# Fitting a nanobody to a bacterial PilZ domain-containing protein

The surface this nanobody covers on its target, a bacterial PilZ domain-containing protein, is made of short stretches of strand and their neighbouring loops. It mixes positively charged lysines and arginines with threonines and several nonpolar side chains.

Target sequence: MYQKYLEPVIEEFTTGDYYREVYNAKQEYFDKSGVVYEDDVEFEQRMCIFMDWYLFDRDLPGVDLPPIKYYFRKNKDAFSNEELNIYRDFCNTAHSVFRLKRFTWLRKGLVVVDLFSNKMFTVTDLEVNRGFARGDIFEARIIPFKGVCEFSRGFCFHPVEMESFIMNEIKKVRFQDKNRQTKLILQLAAMKLKHLRFQHIGIKHIYTFQSRF

Starting nanobody: DVQLVESGGGLVQPGGSLRLSCAASGFTFSIDVQGWFRQAPGKEREFIGAIDVESSLTYYAISERGRFTISRDNSKNTLYLQMNSLRPEDTAVYYCAAPTDIHVNSTSPSKFDYWGQGTLVTVSS

Backbone model:
């Protein structure tokens, strides 16, 4: 139900004076994560991930804050106590690569591990449970909301056989700043996109920084 | 040896509160799920709720009651049941239970392998 609280932020920062900014951000994002077309299998997923990156992570020119933090700063004096807690939580989402460790009892939730921080999260979105398998490795965003954690709608699932490669690359940037970590996340998304487009090519030739392929 | 030991039962007036405890010991494996059941005279064991220990996610069979809260202190290996606004129909023997492992996805008493001796809660009318 967090979505209704994001609607005002989305409207404010994707219309009017920000319409061109969203367009510029879209090019910036997809230059790094791989350009997608409407007929790509993951098109809708990647558009969702982009929008989240725009709202939660990308600093607006001249403000030095992403839309969600700027919205919080501008409006916090007018928030109710409930809204204050909600929008404060939205300033602390986790965009990362996760491993599904297991389902909780009765599949009420998922236990996932953030591969960058080694932090464990419990996510209670039952609709997402239907698409997951134990051991899955995937890009996602965790949104804290009213004492629980939920996933945002955008996912990029990586082949589990590339876990060793992914973990080795994560270790190289684990203690670096968020920009370096996000760069890797987007590079891995670009590798997944390439894999989907070139399914006849061995995956080791795609998940690598040493090959032009 | 594996033991679950309930405590905190007793006599309480309608509208009162009571907190039950269940201490777990002797397990050679991690307890993944712990639950509470109750059995009123002449009735079968009824599932109350459970906790997924690692995630702290709770599940309640009787969600309309809102009167019961499950929690766990992992450092003491102790499960709690906080009961508020007690009614005479809450009179029962209260049991804590655990299955052998987490692949048991059922609230049926037959799917729980370890049981305590029970603690009696009496709510006088």
């Amino acid at each position: 139900m967090y979505q209704k609280y994001l609607e005002p932020v989305i409207e404010e920062f994707t219309t009017g004076d920000y319409y061109r900014e969203v367009y510029n951000a879209k090019q910036e994002y997809f230059d790094k994560s791989g350009v997608v077309y409407e007929d790509d299998v993951e098109f809708e997923q990647r558009m969702c991930i982009f929008m989240d990156w725009y709202l939660f992570d990308r600093d607006l020119p001249g403000v030095d804050l992403p839309p969600i933090k700027y919205y919080f700063r501008k409006n916090k004096d007018a928030f109710s106590n409930e809204e204050l807690n909600i929008y404060r939580d939205f300033c602390n989402t986790a965009h990362s690569v996760f491993r599904l460790k297991r389902f909780t009892w009765l599949r009420k939730g998922l236990v996932v591990v953030d591969l960058f921080s080694n932090k464990m999260f419990t996510v209670t979105d039952l609709e997402v449970n239907r698409g997951f398998a134990r051991g899955d490795i995937f890009e996602a965003r965790i949104i804290p909301f009213k004492g629980v954690c939920e996933f945002s709608r955008g996912f990029c699932f990586h082949p589990v056989e590339m876990e060793s490669f992914i973990m080795n690359e994560i270790k190289k940037v684990r203690f670096q700043d968020k920009n370096r970590q996000t760069k890797l996340i987007l590079q891995l998304a670009a590798m997944k996109l390439k894999h989907l487009r070139f399914q006849h090519i061995g995956i080791k030739h795609i998940y690598t920084f040493q090959s032009r392929f | 040896d594996v033991q679950l030991v309930e405590s905190g039962g007793g006599l309480v007036q309608p509208g009162g509160s009571l907190r039950l405890s269940c201490a777990a010991s002797g397990f050679t494996f991690s307890i993944d799920v712990q639950g509470w059941f109750r059995q009123a005279p002449g009735k079968e064991r009824e599932f109350i709720g459970a906790i997924d220990v690692e995630s702290s996610l709770t599940y309640y069979a009787i969600s309309e009651r809102g009167r019961f809260t499950i929690s766990r202190d992992n450092s003491k290996n102790t499960l709690y049941l906080q009961m508020n606004s007690l009614r005479p129909e809450d009179t029962a023997v209260y049991y804590c239970a655990a299955p052998t492992d987490i692949h048991v996805n059922s609230t049926s008493p037959s799917k729980f392998d370890y049981w305590g001796q029970g603690t009696l809660v009496t709510v006088s009318s």

All the structures and binding effects described here are computed predictions, and none comes from a laboratory measurement. Numbering is sequential along each chain and follows no antibody scheme. Target residues are labelled as such, and all others belong to the binder.

At the start, target W105 is met by F47 in the framework and by all three binding loops: V33 in CDR1, A50 and Y59 in CDR2, and T107 and F112 in CDR3. Nearby, D52 forms a salt bridge with target R102, and E54 with target K101 and R102. Each step mutates the parent, meaning the best design so far, and is judged against it.

## Y59→F/N105→V

Does Y59→F/N105→V hurt or help binding? It is predicted to hurt. In the parent, Y59 lies against target W105, L106 and K108, while N105 hydrogen-bonds to the backbone of target L106. Both mutations remove polar groups, but the variant cannot be placed reliably on the target, and neither can be blamed alone.

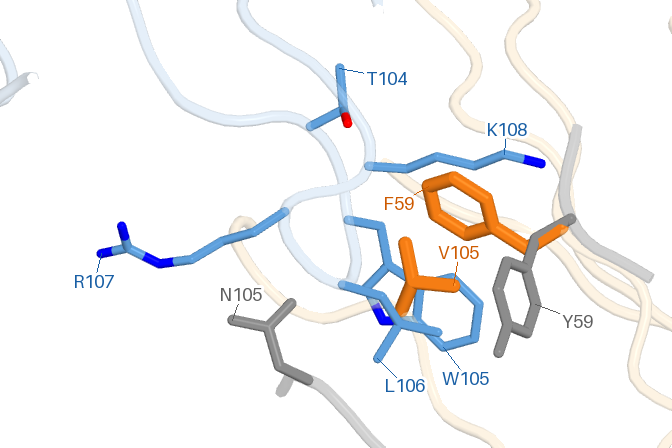
Y59→F/N105→V is laid onto the parent's pose, with old side chains in gray, new ones in orange and target residues T104 to K108 in blue. Each close-up shows one of several predicted models, with close polar atoms joined by dashes; the text follows the consensus of the predictions, so the two can differ.

## E54→Q/L57→M

In what direction, if any, does E54→Q/L57→M move binding? Downward, in the prediction. Glutamine lacks the charge that pairs E54 with target K101 and R102, and flexible methionine replaces a leucine resting on target T104, K108 and T124. Either could matter, and no dependable complex emerges to inspect.

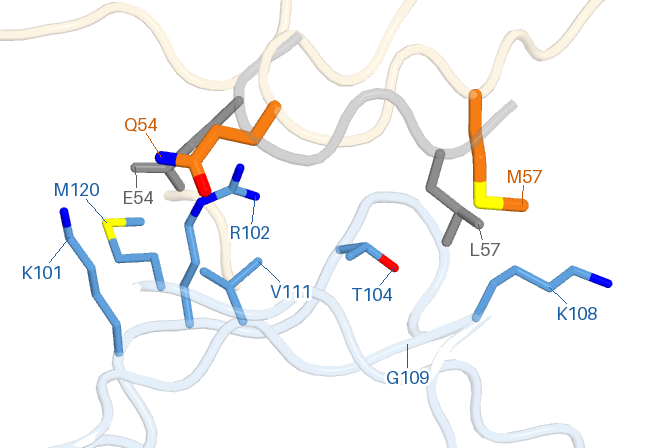
E54→Q/L57→M is shown with target K101, R102, T104 and K108.

## D52→E/N105→T

How does the D52→E/N105→T variant bind compared with the parent? About as tightly, by prediction. E52 preserves the salt bridge to target R102 and the hydrogen bond to the backbone of target W105, so the longer acid seems to fit. T105 gives up the hydrogen bond to target L106, suggesting that this bond is dispensable. The parent stays.

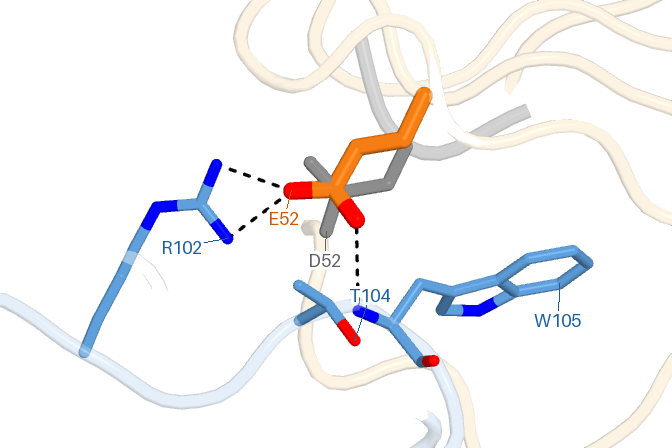
D52→E is shown with target R102, T104 and W105.

## E54→M/T58→Y

With E54→M/T58→Y, is the complex more or less stable? It is modelled as about equally stable. M54 loses both salt bridges but still lies along target K101, R102 and M120, and also reaches target V111. Y58 loses a backbone hydrogen bond to target K108, while D52 gains contact with target W105 and H103 with target R134. Added packing may offset the lost polar bonds, but neither mutation is kept.

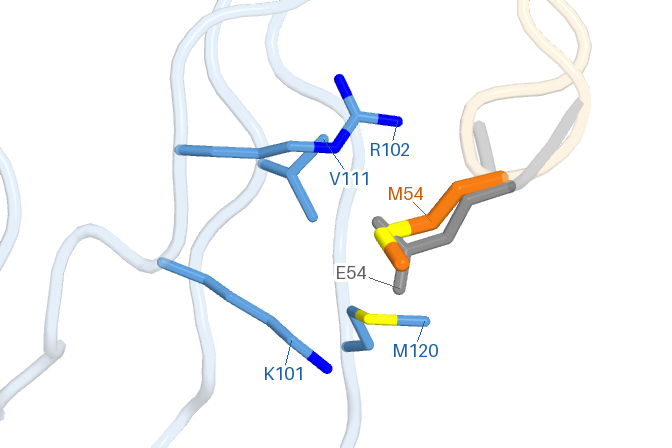
E54→M is shown with target K101, R102, V111 and M120.

## Y59→E/S106→Y

Does Y59→E/S106→Y help or hurt? It hurts predicted binding. The ring that covers target W105, L106 and K108 gives way to an acid, and a serine that only grazes the same loop becomes bulky. Lost aromatic packing is a plausible cause, though the variant has no trustworthy pose to confirm it.

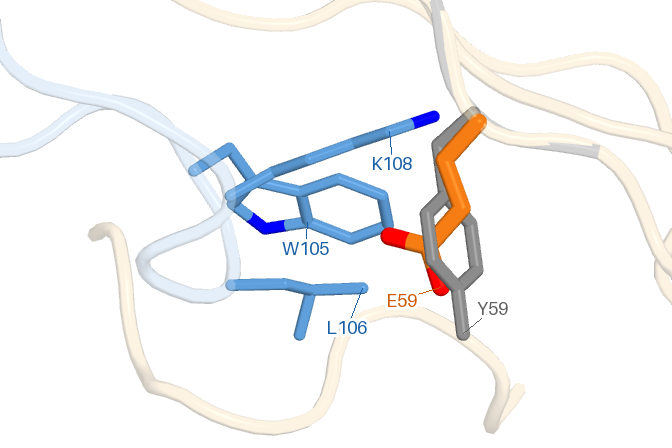
Y59→E is laid onto the parent's pose beside target W105, L106 and K108.

## S55→V

Which way, if any, does S55→V move binding? Upward, the model predicts. Serine touches target T122, and valine keeps that contact while adding target V111. A small branched hydrocarbon probably suits this nonpolar spot on the strands better than a hydroxyl does. The gain comes even though D52 eases away from target T104 and L57 from target K108. This variant becomes the parent.

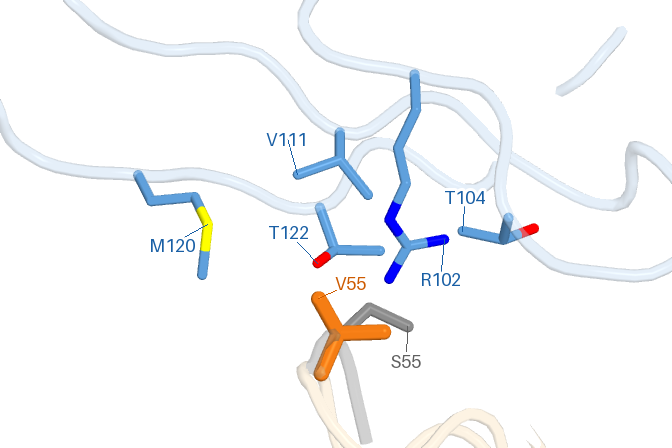
S55→V is shown with target V111, M120 and T122.

## P99→L/N105→G

How does the P99→L/N105→G variant compare with the parent? It is predicted to bind far more tightly. P99 has no lasting contact with the target, whereas L99 presses against target W105, and T107 picks up contact with that tryptophan too. G105 loses the hydrogen bond to target L106 and only skims the loop. Better burial of the tryptophan's large ring is the likely reason, although the two mutations are not tested apart. Both carry forward.

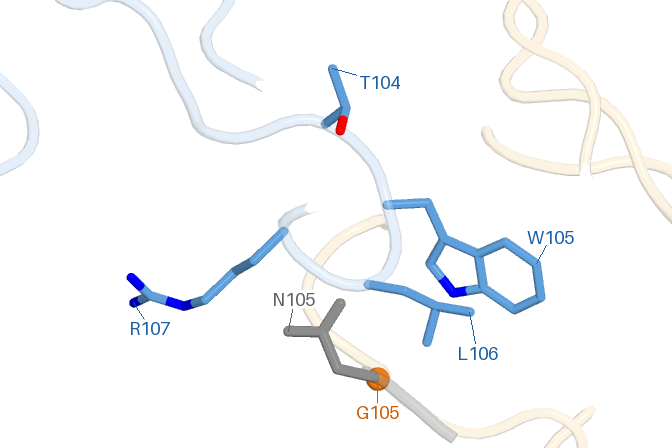
N105→G is shown with target T104, W105, L106 and R107.

## V33→L/V55→H

Is the complex more or less stable with V33→L/V55→H? Far less stable, as computed. In the parent, V33 touches target W105 and V55 touches target V111. Both replacements are larger, and histidine is also more polar, so they may fit these sites poorly. The model finds no convincing arrangement for the complex.

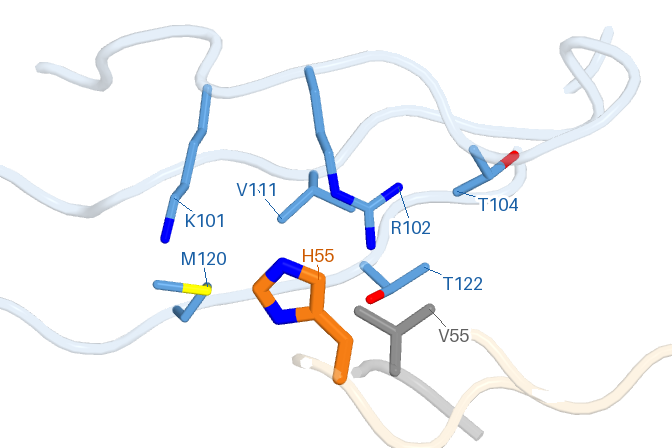
V55→H is shown with target R102, V111, M120 and T122.

## V104→I

Does V104→I hurt or help? Neither, according to the prediction. Valine and isoleucine both hydrogen-bond to target W105 through their own backbone, which probably explains why an extra side-chain carbon matters so little. The parent keeps valine.

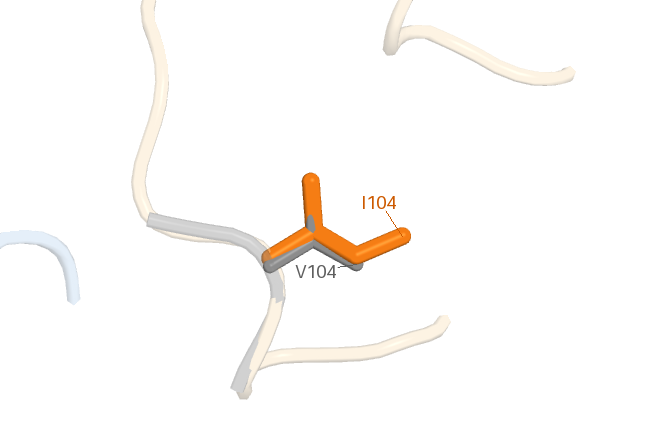
V104→I is shown with no target residue close enough to draw.

## I102→D/S106→Q

In what direction, if any, does I102→D/S106→Q shift binding? Sharply downward, in the model. I102 rests on target R102 and W105. Aspartate trades these contacts for a salt bridge with target R134, and L99 also loses its hold on target W105. Q106, like serine, only brushes the target. The new ion pair appears to be poor compensation for uncovering the tryptophan.

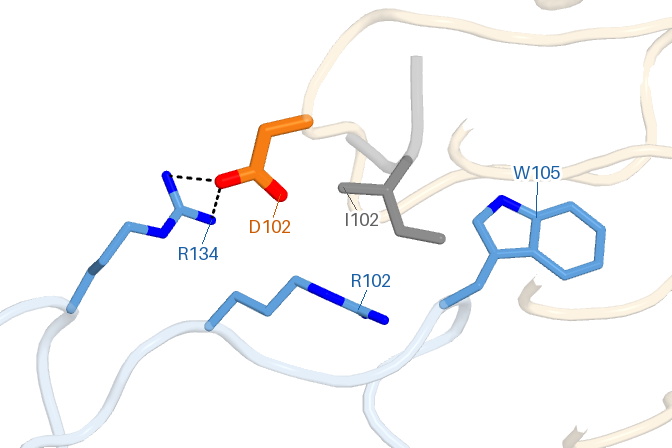
I102→D is shown with target R102, W105 and R134.

## I102→L

How does the I102→L variant bind relative to the parent? It is expected to bind about as well. Leucine retains the contacts with target R102 and W105, suggesting that nonpolar bulk matters more here than the exact branching. Isoleucine stays.

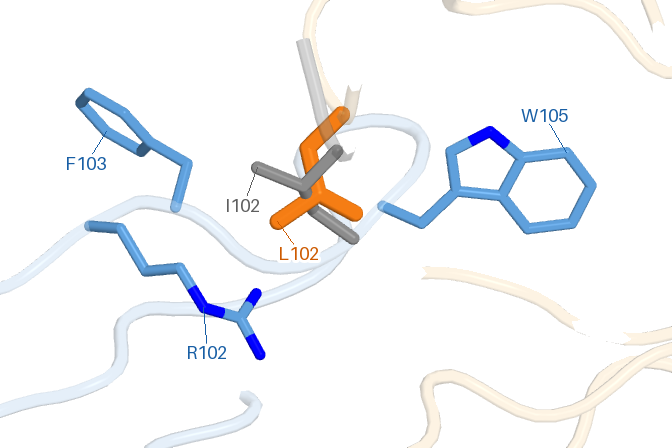
I102→L is shown with target R102, F103 and W105.

## V55→Q

Does V55→Q make the complex more or less stable? Much less stable, by prediction. A longer, polar side chain replaces the valine that sits against target V111, and the binder no longer settles into a clear pose. As a lone mutation, this shows that position 55 is sensitive, whether to length, polarity or both.

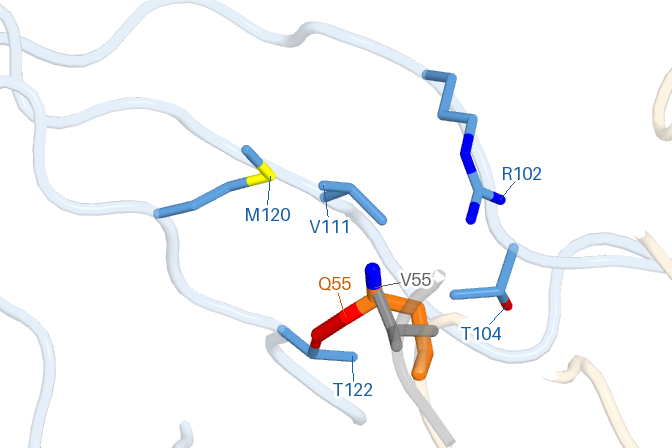
V55→Q is shown with target V111, M120 and T122.

## E54→W

Does E54→W help or hurt binding? It is predicted to hurt badly. E54 pairs with target K101 and R102 and touches target M120, while the tryptophan variant has no reliable placement. Since methionine is tolerated here in an earlier parent, alongside T58→Y, the rigid bulk of the ring may matter more than the lost charge.

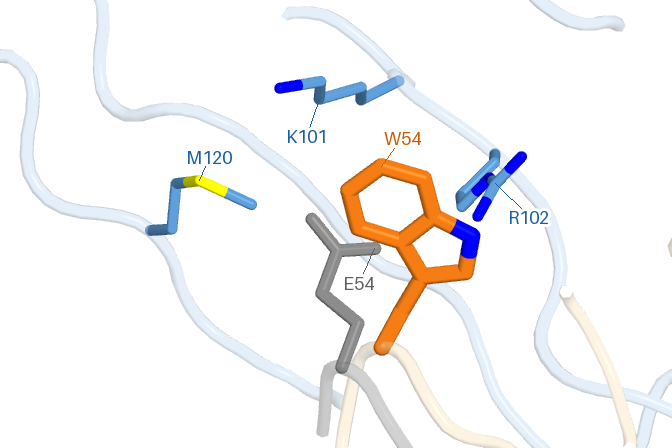
E54→W is shown with target K101, R102 and M120.

## V33→L/T58→D

Which way, if any, does V33→L/T58→D move binding? Downward, as modelled. L33 still touches target W105, but D52 loses its hydrogen bond to that residue's backbone, and D58 drops the backbone bond that T58 makes with target K108. H103 gains contact with target R134, apparently too little to compensate. Either mutation could be unsettling CDR2.

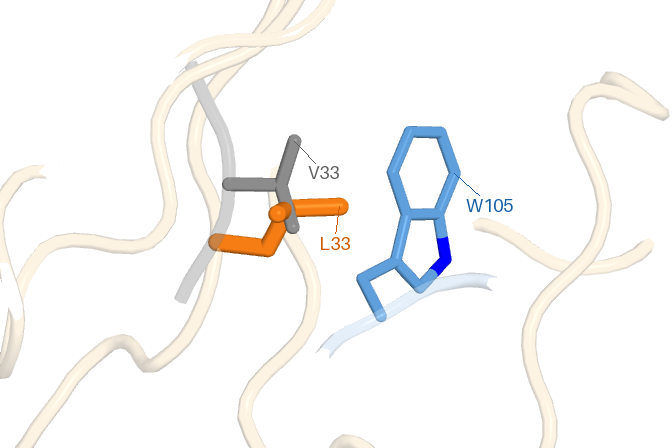
V33→L is shown with target W105.

## L57→E/T107→M

How does the L57→E/T107→M variant bind next to the parent? More weakly, the model predicts. E57 keeps leucine's contact with target T104 but loses target K108, forming no salt bridge despite the opposite charge. M107 touches target L106, whereas threonine touches target W105. These losses seem to outweigh new contacts from D52 to target W105 and from H103 to target R134.

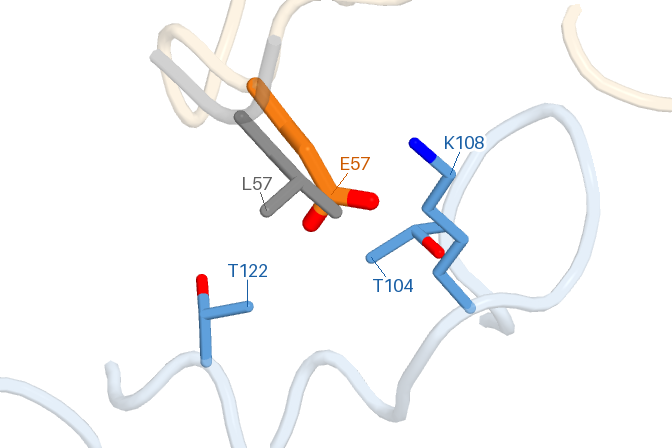
L57→E is shown with target T104, K108 and T122.

## V33→F/E54→L

With V33→F/E54→L, is the complex more or less stable? It is computed to be far less stable. Phenylalanine may crowd target W105 where valine fits, and leucine cannot form the salt bridges of E54 with target K101 and R102. No credible pose results, and the share of each mutation is unknown.

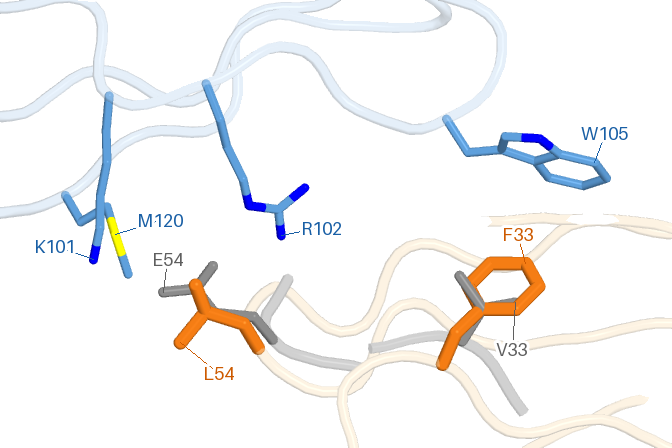
V33→F/E54→L is shown with target K101, R102, W105 and M120.

## H103→D/G105→Y

Does H103→D/G105→Y hurt or help? It helps predicted binding. H103 hardly reaches target R134, whereas aspartate forms a salt bridge with it. Tyrosine spreads over target W105, L106 and R107, where glycine offers almost no surface. Both may contribute, and unlike I102→D, this acid reaches the arginine without giving up packing on the tryptophan. The pair carries forward.

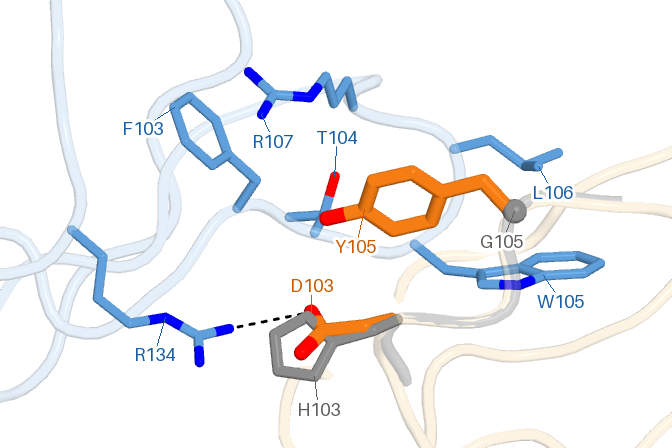
H103→D/G105→Y is shown with target W105, L106, R107 and R134.

## V55→L/L57→R

In what direction, if any, does V55→L/L57→R move binding? Steeply downward, by prediction. L55 keeps target V111 and adds target R102, but R57 leaves target T104 and K108 and merely grazes target T122. D52 loses its hydrogen bond to target W105, and Y59 loses both a hydrogen bond to target T104 and its contact with target K108. Extra bulk, or a positive charge near this basic surface, may push CDR2 out of place.

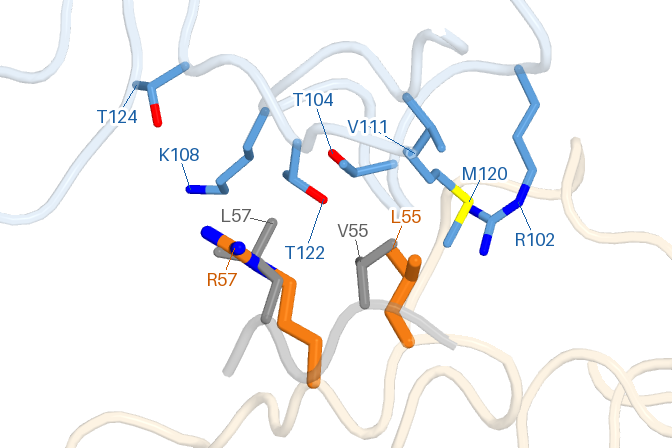
V55→L/L57→R is shown with target R102, T104, K108, V111 and T122.

## What this target wants from a binder

The best design of the series carries S55→V/P99→L/H103→D/N105→Y relative to the start. It is predicted to bind far better than the start, with a confidently modelled interface.

Its sequence: DVQLVESGGGLVQPGGSLRLSCAASGFTFSIDVQGWFRQAPGKEREFIGAIDVEVSLTYYAISERGRFTISRDNSKNTLYLQMNSLRPEDTAVYYCAALTDIDVYSTSPSKFDYWGQGTLVTVSS

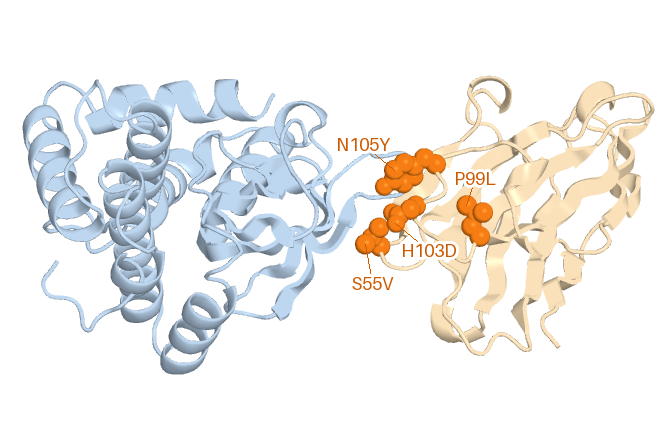
The whole complex is shown with the target in pale blue, the binder in pale orange and the side chains that differ from the start as orange spheres.

Above all, the predictions favor a nonpolar enclosure for target W105, built from V33, F47, A50, Y59, L99, I102, Y105 and F112. Leucine serves as well as isoleucine at position 102, while every variant that enlarges V33 or replaces Y59 fares worse, though always with a second mutation present. Hydrogen bonds from D52, Y59 and the backbones of T58 and V104 hold the same target loop.

Around that core, the predictions favor acids facing the target's basic residues: aspartate or glutamate at 52 for target R102, E54 for target K101 and R102, and D103 for target R134. The charge at 54 appears negotiable, since methionine can stand in. Compact valine is preferred at 55, against target V111, and leucine at 57, against target T104 and K108.

The predictions argue against long or polar replacements for V55, tryptophan at 54, and a charge of either sign at 57, although that last lesson rests on paired mutations. They also discourage buying a salt bridge at the cost of packing around target W105.